Engineer: The target is the ABM domain-containing protein from Mariluticola halotolerans.
Target sequence: MMSNLRAAVATLFFALPSTGFAQDGTILVIASHPVIDYEQWRTVYDGFADEQRAGGVLEEEVLRDIENPNMVYVLHRFTDVAAANAYFASPVLQAGMKDAGVAGPPTIAIVRSAD
Starting binder: MQEIIDYLEEMKNETLENIDSLSDSEFMQIKMDMWWPLKEYADKNGFSEEEYEELMEILSSLLEELIEAKNQ

Predicted starting complex, target first:
Amino acid sequence: MMSNLRAAVATLFFALPSTGFAQDGTILVIASHPVIDYEQWRTVYDGFADEQRAGGVLEEEVLRDIENPNMVYVLHRFTDVAAANAYFASPVLQAGMKDAGVAGPPTIAIVRSAD
Amino acid sequence: MQEIIDYLEEMKNETLENIDSLSDSEFMQIKMDMWWPLKEYADKNGFSEEEYEELMEILSSLLEELIEAKNQ
């Protein structure tokens, strides 16, 4: 009885490859900048989770440079460039990041999947 | 405060002059390039939370003008 449950779960996982197809037409905004203290910055960043969802952010990820762990790369996926422009013009976002400890000017790239 | 607002207005006007030649990435970068000097100015002058929010509302208004122009 227990073995049948394990087999069913494994089968469902294998049958649902969802990556790649969901990304057609979407864009990814890559922002990079240094921070004074990652834990402080991350705490403020995490406080915007509801704002991100309401603002149209489809996916997000925070990455840290392996050579300088206070250099962050923040990934945000949007339906299109217009959605990204509206989100990053938000005064609530700009005001809320005041005390996050961004330590240098952000650099932006807008990209899409090569596939 | 007026000196940073004047600076941001100049950046907006220069961006408007070239707006048809900007890629989407270049346009998004300009928004960050407007925000960073404003943040540095506010930090250097010890702005209160209310003063910083006022600057962010002004920045947001300038960015909305740019977005409207970019979409035309």
């Amino acid at each position: 009885m227990m073995s049948n449950l394990r087999a069913a779960v494994a089968t469902l996982f294998f049958a649902l490859p969802s990556t790649g197809f969901a990304q057609d037409g979407t864009i990814l905004v890559i922002a990079s900048h240094p921070v004074i203290d990652y834990e402080q910055w991350r705490t403020v960043y995490d406080g915007f989770a509801d704002e991100q969802r309401a603002g149209g952010v489809l996916e997000e990820e925070v990455l840290r440079d392996i050579e300088n762990p206070n250099m962050v790369y923040v990934l945000h996926r949007f339906t299109d460039v217009a959605a990204a422009n509206a989100y990053f013009a938000s005064p609530v976002l700009q005001a809320g990041m005041k005390d996050a400890g961004v330590a240098g000017p952000p650099t932006i790239a807008i990209v899409r999947s090569a596939d | 405060m007026q000196e940073i607002i004047d600076y941001l207005e100049e950046m907006k006007n220069e961006t408007l002059e070239n707006i048809d030649s900007l890629s989407d990435s270049e346009f998004m970068q300009i928004k960050m390039d407007m925000w960073w000097p404003l943040k540095e100015y506010a930090d250097k002058n010890g702005f209160s939370e209310e003063e910083y929010e006022e600057l962010m509302e002004i920045l947001s208004s300038l960015l909305e003008e740019l977005i409207e122009a970019k979409n035309q």
None of these binders has been made or tested; the structures and the effects on binding alike are computed predictions. The first candidate carries one mutation, D24F, on helix 2 of the binder. How does it compare with the starting design?

Analyst: It scores below the starting design, which stays the running best. Asp24 packs on the target's Val81, and Phe24 does the same, so the direct contact doesn't explain the drop. The losses are on helix 3 of the binder: Met56 no longer packs on the target's Ala95, Leu63 leaves Ala89, and Ser60 gives up its hydrogen bond to the backbone of Ala89. One possible reason is that a bulky aromatic ring in place of a small charged side chain disturbs how the binder sits.

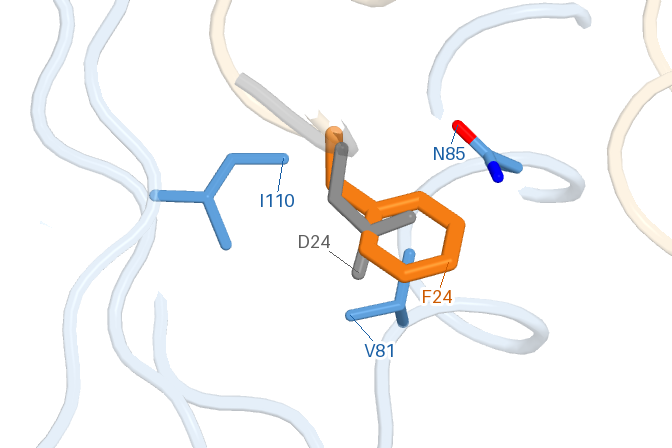
Close-up of D24F, with the old side chain in gray, the new one in orange and the target's Val81, Asn85 and Ile110 in blue. Only one of the repeated predictions is pictured each time, with dashes for its possible hydrogen bonds; a bond that most other predictions lack is treated as absent in the text.

Engineer: The next candidate moves to helix 3 with L63Q. Leu63 rests on the target's Ala89. What does glutamine do there?

Analyst: The candidate is superior by the score, so L63Q is carried forward and defines the new running best. Gln63 still packs on Ala89 and adds a hydrogen bond to the target's Gln94. Elsewhere, the binder's Met28 reaches Val29, Gln29 packs on Ile108 and Met32 packs on Met97, while Lys31 loses its hydrogen bond to the backbone of Asn85. A likely reason for the gain is that a polar side chain can pair with polar Gln94, which leucine cannot.

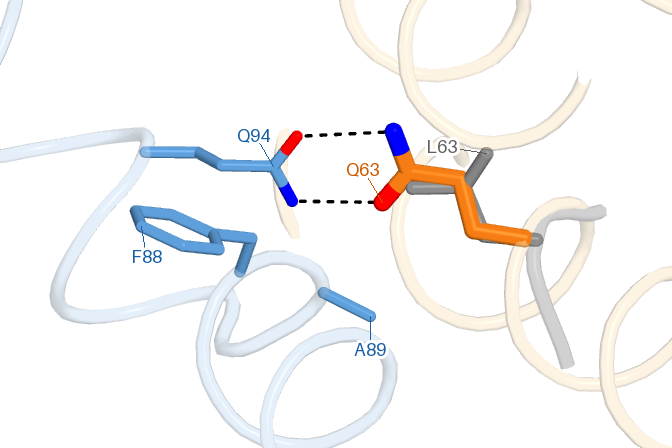
Close-up of L63Q, with the target's Phe88, Ala89 and Gln94.

Engineer: Now two mutations together, W35Y on helix 2 and S60D on helix 3. In the running best, Trp35 packs on the target's Gln94, Met97, Val102 and Pro106 and hydrogen-bonds to the backbone of Gln94. Ser60 hydrogen-bonds to the backbone of Ala89 and packs on Pro91. How does the pair fare?

Analyst: Predicted affinity falls a long way, and neither mutation is kept. Tyr35 only grazes Lys98, and Asp60 has just marginal contact with Ala89 and Pro91. There is some compensation, since the binder's Glu49 forms a salt bridge with the target's Lys98 and Ser25 packs on Ile110. Against that, Phe27 leaves Asn85, Met28 leaves Val29 and Gln29 leaves Ile108. The simplest inference is that too much contact is lost at both sites, but the candidate cannot say which mutation costs more.

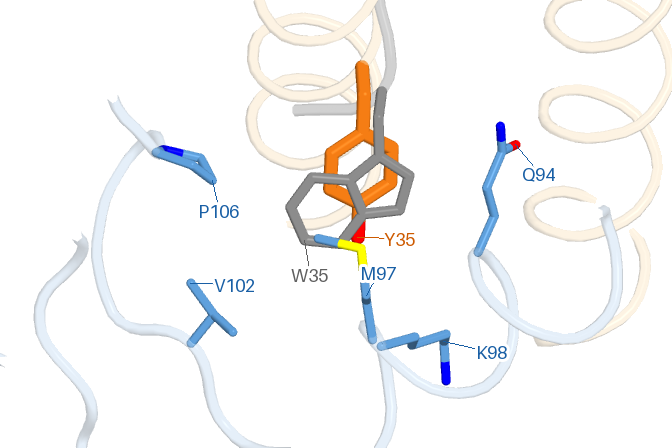
Close-up of W35Y, with the target's Gln94, Met97, Lys98, Val102 and Pro106.

Engineer: The same two positions again, with different side chains: W35M and S60Y. What is the prediction?

Analyst: This pair is also predicted to destabilize the complex strongly, and the running best is unchanged. Met35 keeps its packing on Gln94 and Met97 but loses Val102, Pro106 and the hydrogen bond. Tyr60 packs on Pro91 and Gln94 and hydrogen-bonds to the backbone of Pro91, in place of serine's bond to the backbone of Ala89. Nearby, Met32 trades Met97 and Pro106 for Phe88. Perhaps methionine, which has no ring, covers less of the surface than tryptophan, or tyrosine is too large for serine's place; the two effects are not separated.

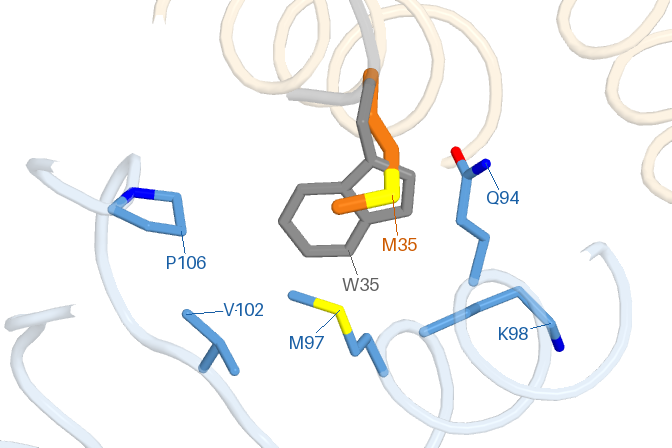
Close-up of W35M, with the target's Gln94, Met97, Lys98, Val102 and Pro106.

Engineer: Next door on helix 2 is Trp36, which packs on the target's loop residues Val102, Ala103, Gly104 and Pro105. The candidate is W36L. What happens?

Analyst: It scores far below the running best, so Trp36 stays. The prediction gives no trustworthy placement for this variant, which means its contacts cannot be compared one by one. What can be inferred is modest: leucine is smaller than tryptophan and has no aromatic ring, so it probably cannot cover the same stretch of loop.

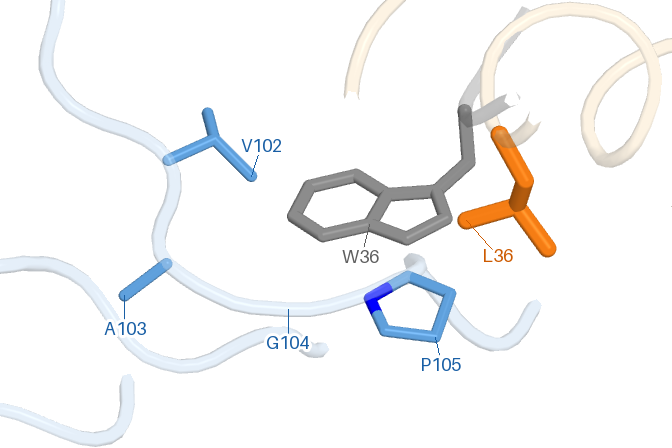
Close-up of W36L, laid onto the earlier design's pose, with the target's Val102, Ala103, Gly104 and Pro105.

Engineer: Still on helix 2, K31L replaces a charged side chain with a nonpolar one. Lys31 hydrogen-bonds to the target's Asn85. Does the leucine help or hurt?

Analyst: It helps by a large margin: the candidate scores far above the running best and replaces it. Leu31 packs on Asn85 where lysine made a hydrogen bond. Met32 gains Phe88 and gives up Met97, and Met28 gives up Asn85. The gain may come from removing a charge that is costly to bring into a contact surface, a cost that one hydrogen bond need not repay.

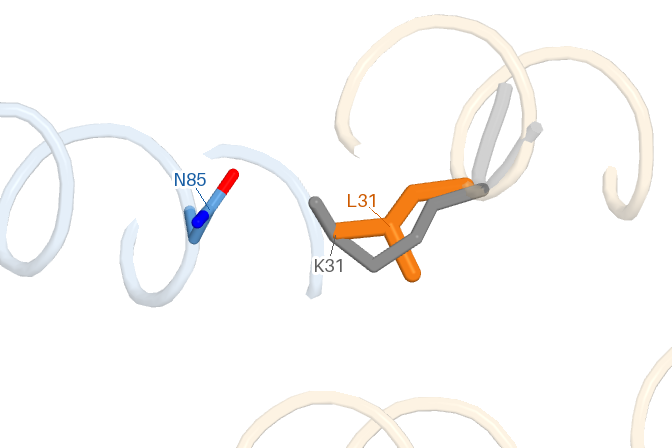
Close-up of K31L, with the target's Asn85.

Engineer: With L63Q and K31L in place, the next mutation is S25A, at a position that packs on the target's Ile110. Where does it land?

Analyst: Level with the running best, which is retained. Ala25 packs on Ile110 just as Ser25 does, and no other contact changes. In this pose the serine makes no hydrogen bond to the target, so removing its hydroxyl plausibly costs little.

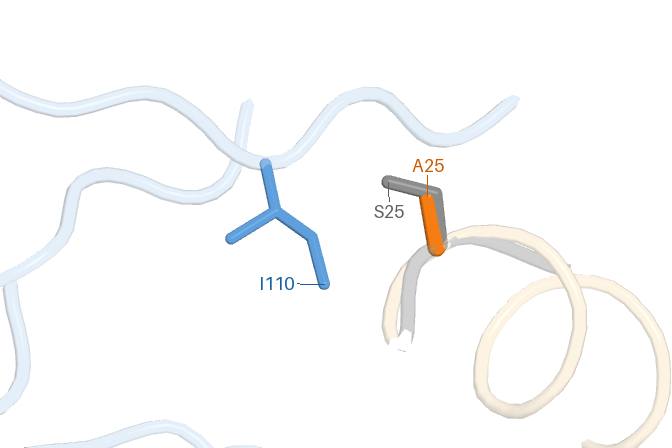
Close-up of S25A, with the target's Ile110.

Engineer: Back to helix 3 for M56P. Met56 packs on the target's Gln94 and Ala95. What does proline do in its place?

Analyst: It is inferior by the score, and Met56 remains. Pro56 touches the same two target residues, so the trouble shows up elsewhere: the binder's Trp35 loses its hydrogen bond to the backbone of Gln94 and its packing on Gln94 and Val102. Proline generally disrupts a helix when placed inside one, and a disturbed helix 3 would be a reasonable cause.

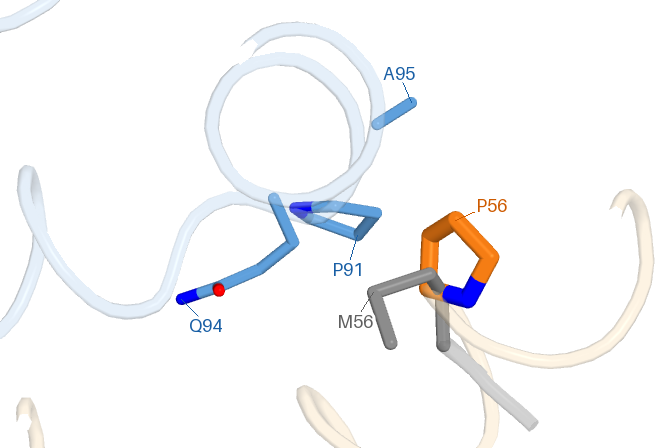
Close-up of M56P, with the target's Pro91, Gln94 and Ala95.

Engineer: Farther along helix 3, Ile67 packs on the target's Asn85. The candidate swaps in a larger aromatic side chain, I67F. Is the extra size useful?

Analyst: Not by the prediction, which puts the candidate far below the running best. Phe67 does touch more, packing on Ala86 as well as Asn85. Ser25 also gains a hydrogen bond to the backbone of Ile110, and Met28 regains Asn85. In exchange, Leu31 loses Asn85, Gln29 loses Ile108 and Met56 loses Ala95. The ring may simply be too big for the spot and push its neighbors out of place. Ile67 is kept.

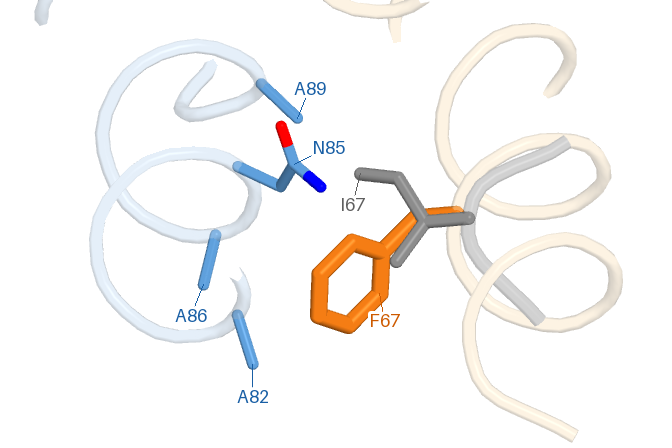
Close-up of I67F, with the target's Ala82, Asn85, Ala86 and Ala89.

Engineer: Position 24 comes up again, this time as D24M, with a flexible nonpolar side chain instead of a ring. How does it score?

Analyst: Far below the running best, so Asp24 stays. As with phenylalanine, the new side chain still packs on Val81, and that contact cannot account for the fall. Leu31 loses Asn85 and Gln29 loses Ile108, while Ser25 gains a hydrogen bond to the backbone of Ile110 and Met28 gains Asn85. Both replacements remove a negative charge and add nonpolar bulk, which suggests the position prefers to stay polar, though the contacts don't show why.

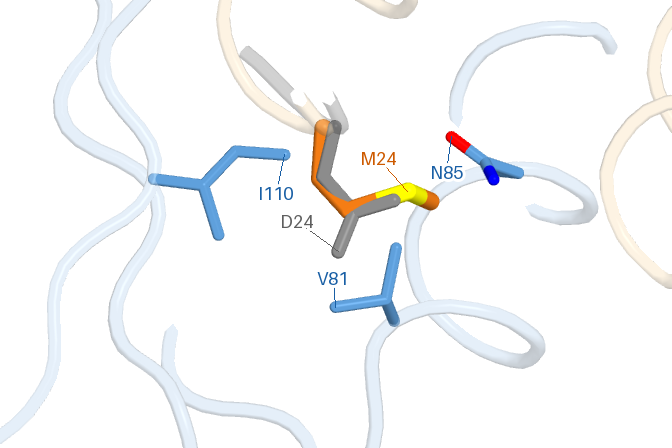
Close-up of D24M, with the target's Val81, Asn85 and Ile110.

Engineer: The next candidate pairs M32Y on helix 2 with M56S on helix 3. Met32 packs on the target's Phe88 and Ile108, and Met56 on Gln94 and Ala95. What is the combined effect?

Analyst: Essentially none; predicted affinity holds steady and neither mutation is adopted. Tyr32 keeps Phe88 and Ile108 and adds Ala31 and Pro106. Ser56 keeps both of its partners. The binder's Glu49 also no longer sits close to the target's Asp99, a pairing of like charges. A gain from the larger tyrosine could be offsetting a loss from the smaller serine, but the pair cannot show that.

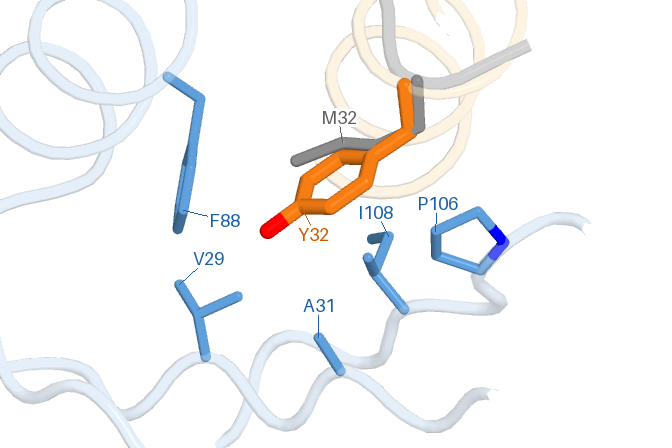
Close-up of M32Y, with the target's Val29, Ala31, Phe88, Pro106 and Ile108.

Engineer: M28L is a swap between two nonpolar side chains. Met28 packs on the target's Val29, Ala84, Phe88, Ile108 and Ile110. Does the shape matter?

Analyst: Hardly, it seems: the candidate ties with the running best, and Met28 is kept. Leu28 holds on to Val29, Phe88, Ile108 and Ile110 and gives up only Ala84. Both side chains are nonpolar and similar in size, which would explain the even result.

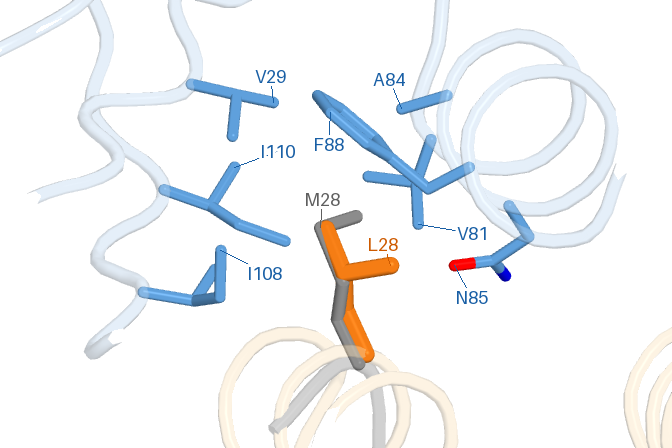
Close-up of M28L, with the target's Val29, Val81, Ala84, Asn85, Phe88, Ile108 and Ile110.

Engineer: Now W35D, on its own. It puts a small negative charge where Trp35 packs on the target's Gln94, Met97 and Val102 and hydrogen-bonds to the backbone of Gln94. What is the outcome?

Analyst: No real change in score, and Trp35 stays in the running best. Asp35 keeps only Gln94. Around it, the binder's Lys39 forms a salt bridge with the target's Asp99, Glu49 moves out of its like-charge pairing with Asp99, and Trp36 gains Pro106 but loses Ala103. Met56 also loses Ala95. Better charge pairing around Asp99 may make up for the lost packing.

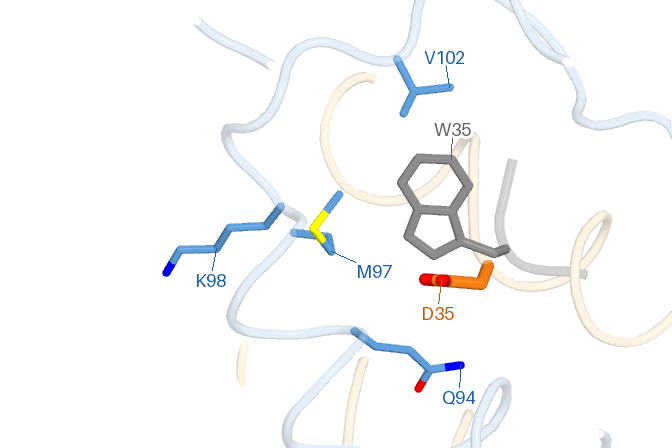
Close-up of W35D, with the target's Gln94, Met97, Lys98 and Val102.

Engineer: Next is E64K on helix 3, a reversal of charge. Glu64 has no steady contact with the target. Can a mutation there register at all?

Analyst: It does: the candidate scores above the running best, and E64K is carried forward. Lys64 makes only fleeting contact with Ala89, so the contacts don't explain the improvement. The binder is rich in acidic residues, and replacing one with a basic residue may ease repulsion at a distance, but that is a tentative reading.

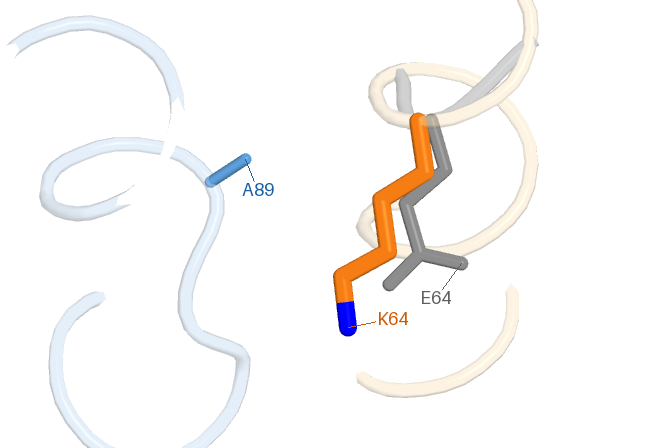
Close-up of E64K, with the target's Ala89.

Engineer: M28L returns, now alongside Lys64. Does the new background change the verdict?

Analyst: No, it again comes out about even, and Met28 stays for now. Leu28 gives up Ala84 and holds its other four partners, as before. Met32 picks up packing on Met97, with no visible benefit to the score. The like-for-like nonpolar swap remains the plausible reason.

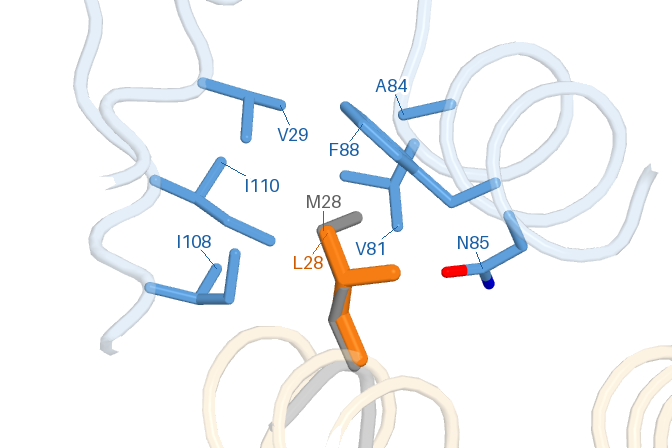
Close-up of M28L with Lys64 present, with the target's Val29, Val81, Ala84, Asn85, Phe88, Ile108 and Ile110.

Engineer: The following candidate joins M28L to L59G on helix 3. Leu59 packs on the target's Gln94, and glycine has no side chain to do so. What does the pair do?

Analyst: Together they are predicted to stabilize the complex, and both enter the running best. Leu28 behaves as before, and Gly59 has no steady contact with the target. Trp35 shifts: its hydrogen bond moves from the backbone of Gln94 to that of Phe88, and it gains Ala89 while losing Met97 and Lys98. Met32 also gains Pro106. Since M28L alone is neutral on this same background, the gain depends on L59G, alone or in combination. Removing bulk at 59 may give Trp35 room to resettle, but L59G is never tried by itself.

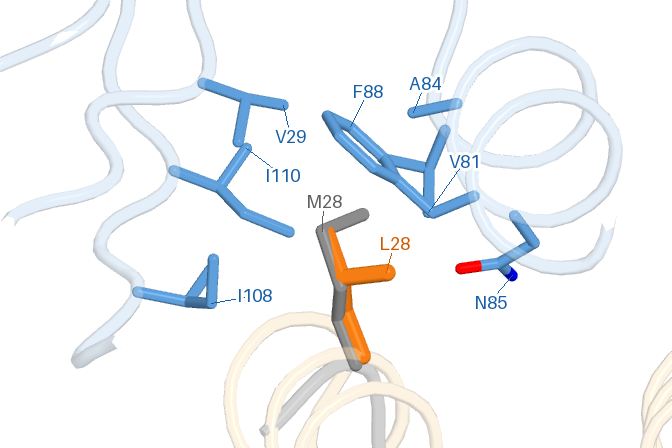
Close-up of M28L in the candidate that also carries L59G, with the target's Val29, Val81, Ala84, Asn85, Phe88, Ile108 and Ile110.

Engineer: Which design stands at the end?

Analyst: That last candidate is the overall best. It carries M28L, K31L, L59G, L63Q and E64K, and it scores far above the starting design, with a confidently predicted interface.
Final binder: MQEIIDYLEEMKNETLENIDSLSDSEFLQILMDMWWPLKEYADKNGFSEEEYEELMEIGSSLQKELIEAKNQ

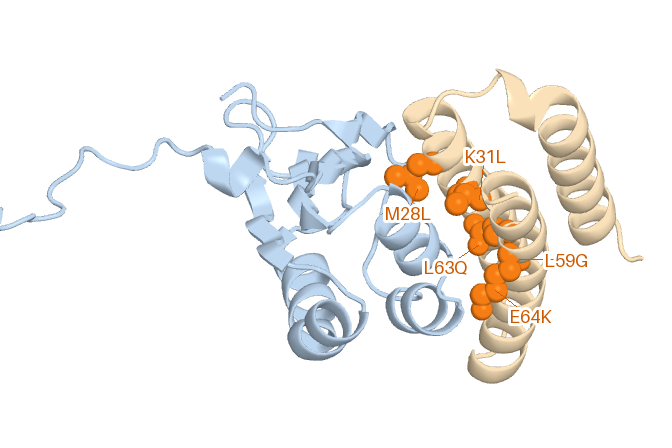
The whole final complex, with the target in pale blue, the binder in pale orange and the side chains that differ from the start as orange spheres.

Engineer: So what does this target want from a binder?

Analyst: The predictions favor a nonpolar face on helix 2. Position 28 wants a medium-sized nonpolar side chain against Val29, Phe88, Ile108 and Ile110, and methionine or leucine serves. Position 31 favors leucine over lysine beside Asn85. Position 32 suits methionine against Phe88 and Ile108, and tyrosine appears tolerable, though it is only tried with M56S. Trp36 covers the loop from Val102 to Pro105, and shrinking it to leucine is strongly disfavored.

The edges call for more polar choices. Asp24 is best left alone, since both phenylalanine and methionine score lower there. Gln63 does better than leucine, with Gln94 within reach. Lysine is preferred to glutamate at 64, for reasons the contacts leave open. Position 25 accepts serine or alanine.

On helix 3, Ile67 should not grow into phenylalanine, and proline is a poor choice at 56. Glycine at 59 looks favorable alongside Leu28, but its own effect is unproven.

Positions 35 and 60 stay uncertain. Trp35 makes many contacts, yet aspartate matches it when tried alone, so the large losses with W35Y plus S60D and W35M plus S60Y cannot be pinned on position 35. Keeping Ser60, with its hydrogen bond to the backbone of Ala89, is the cautious choice.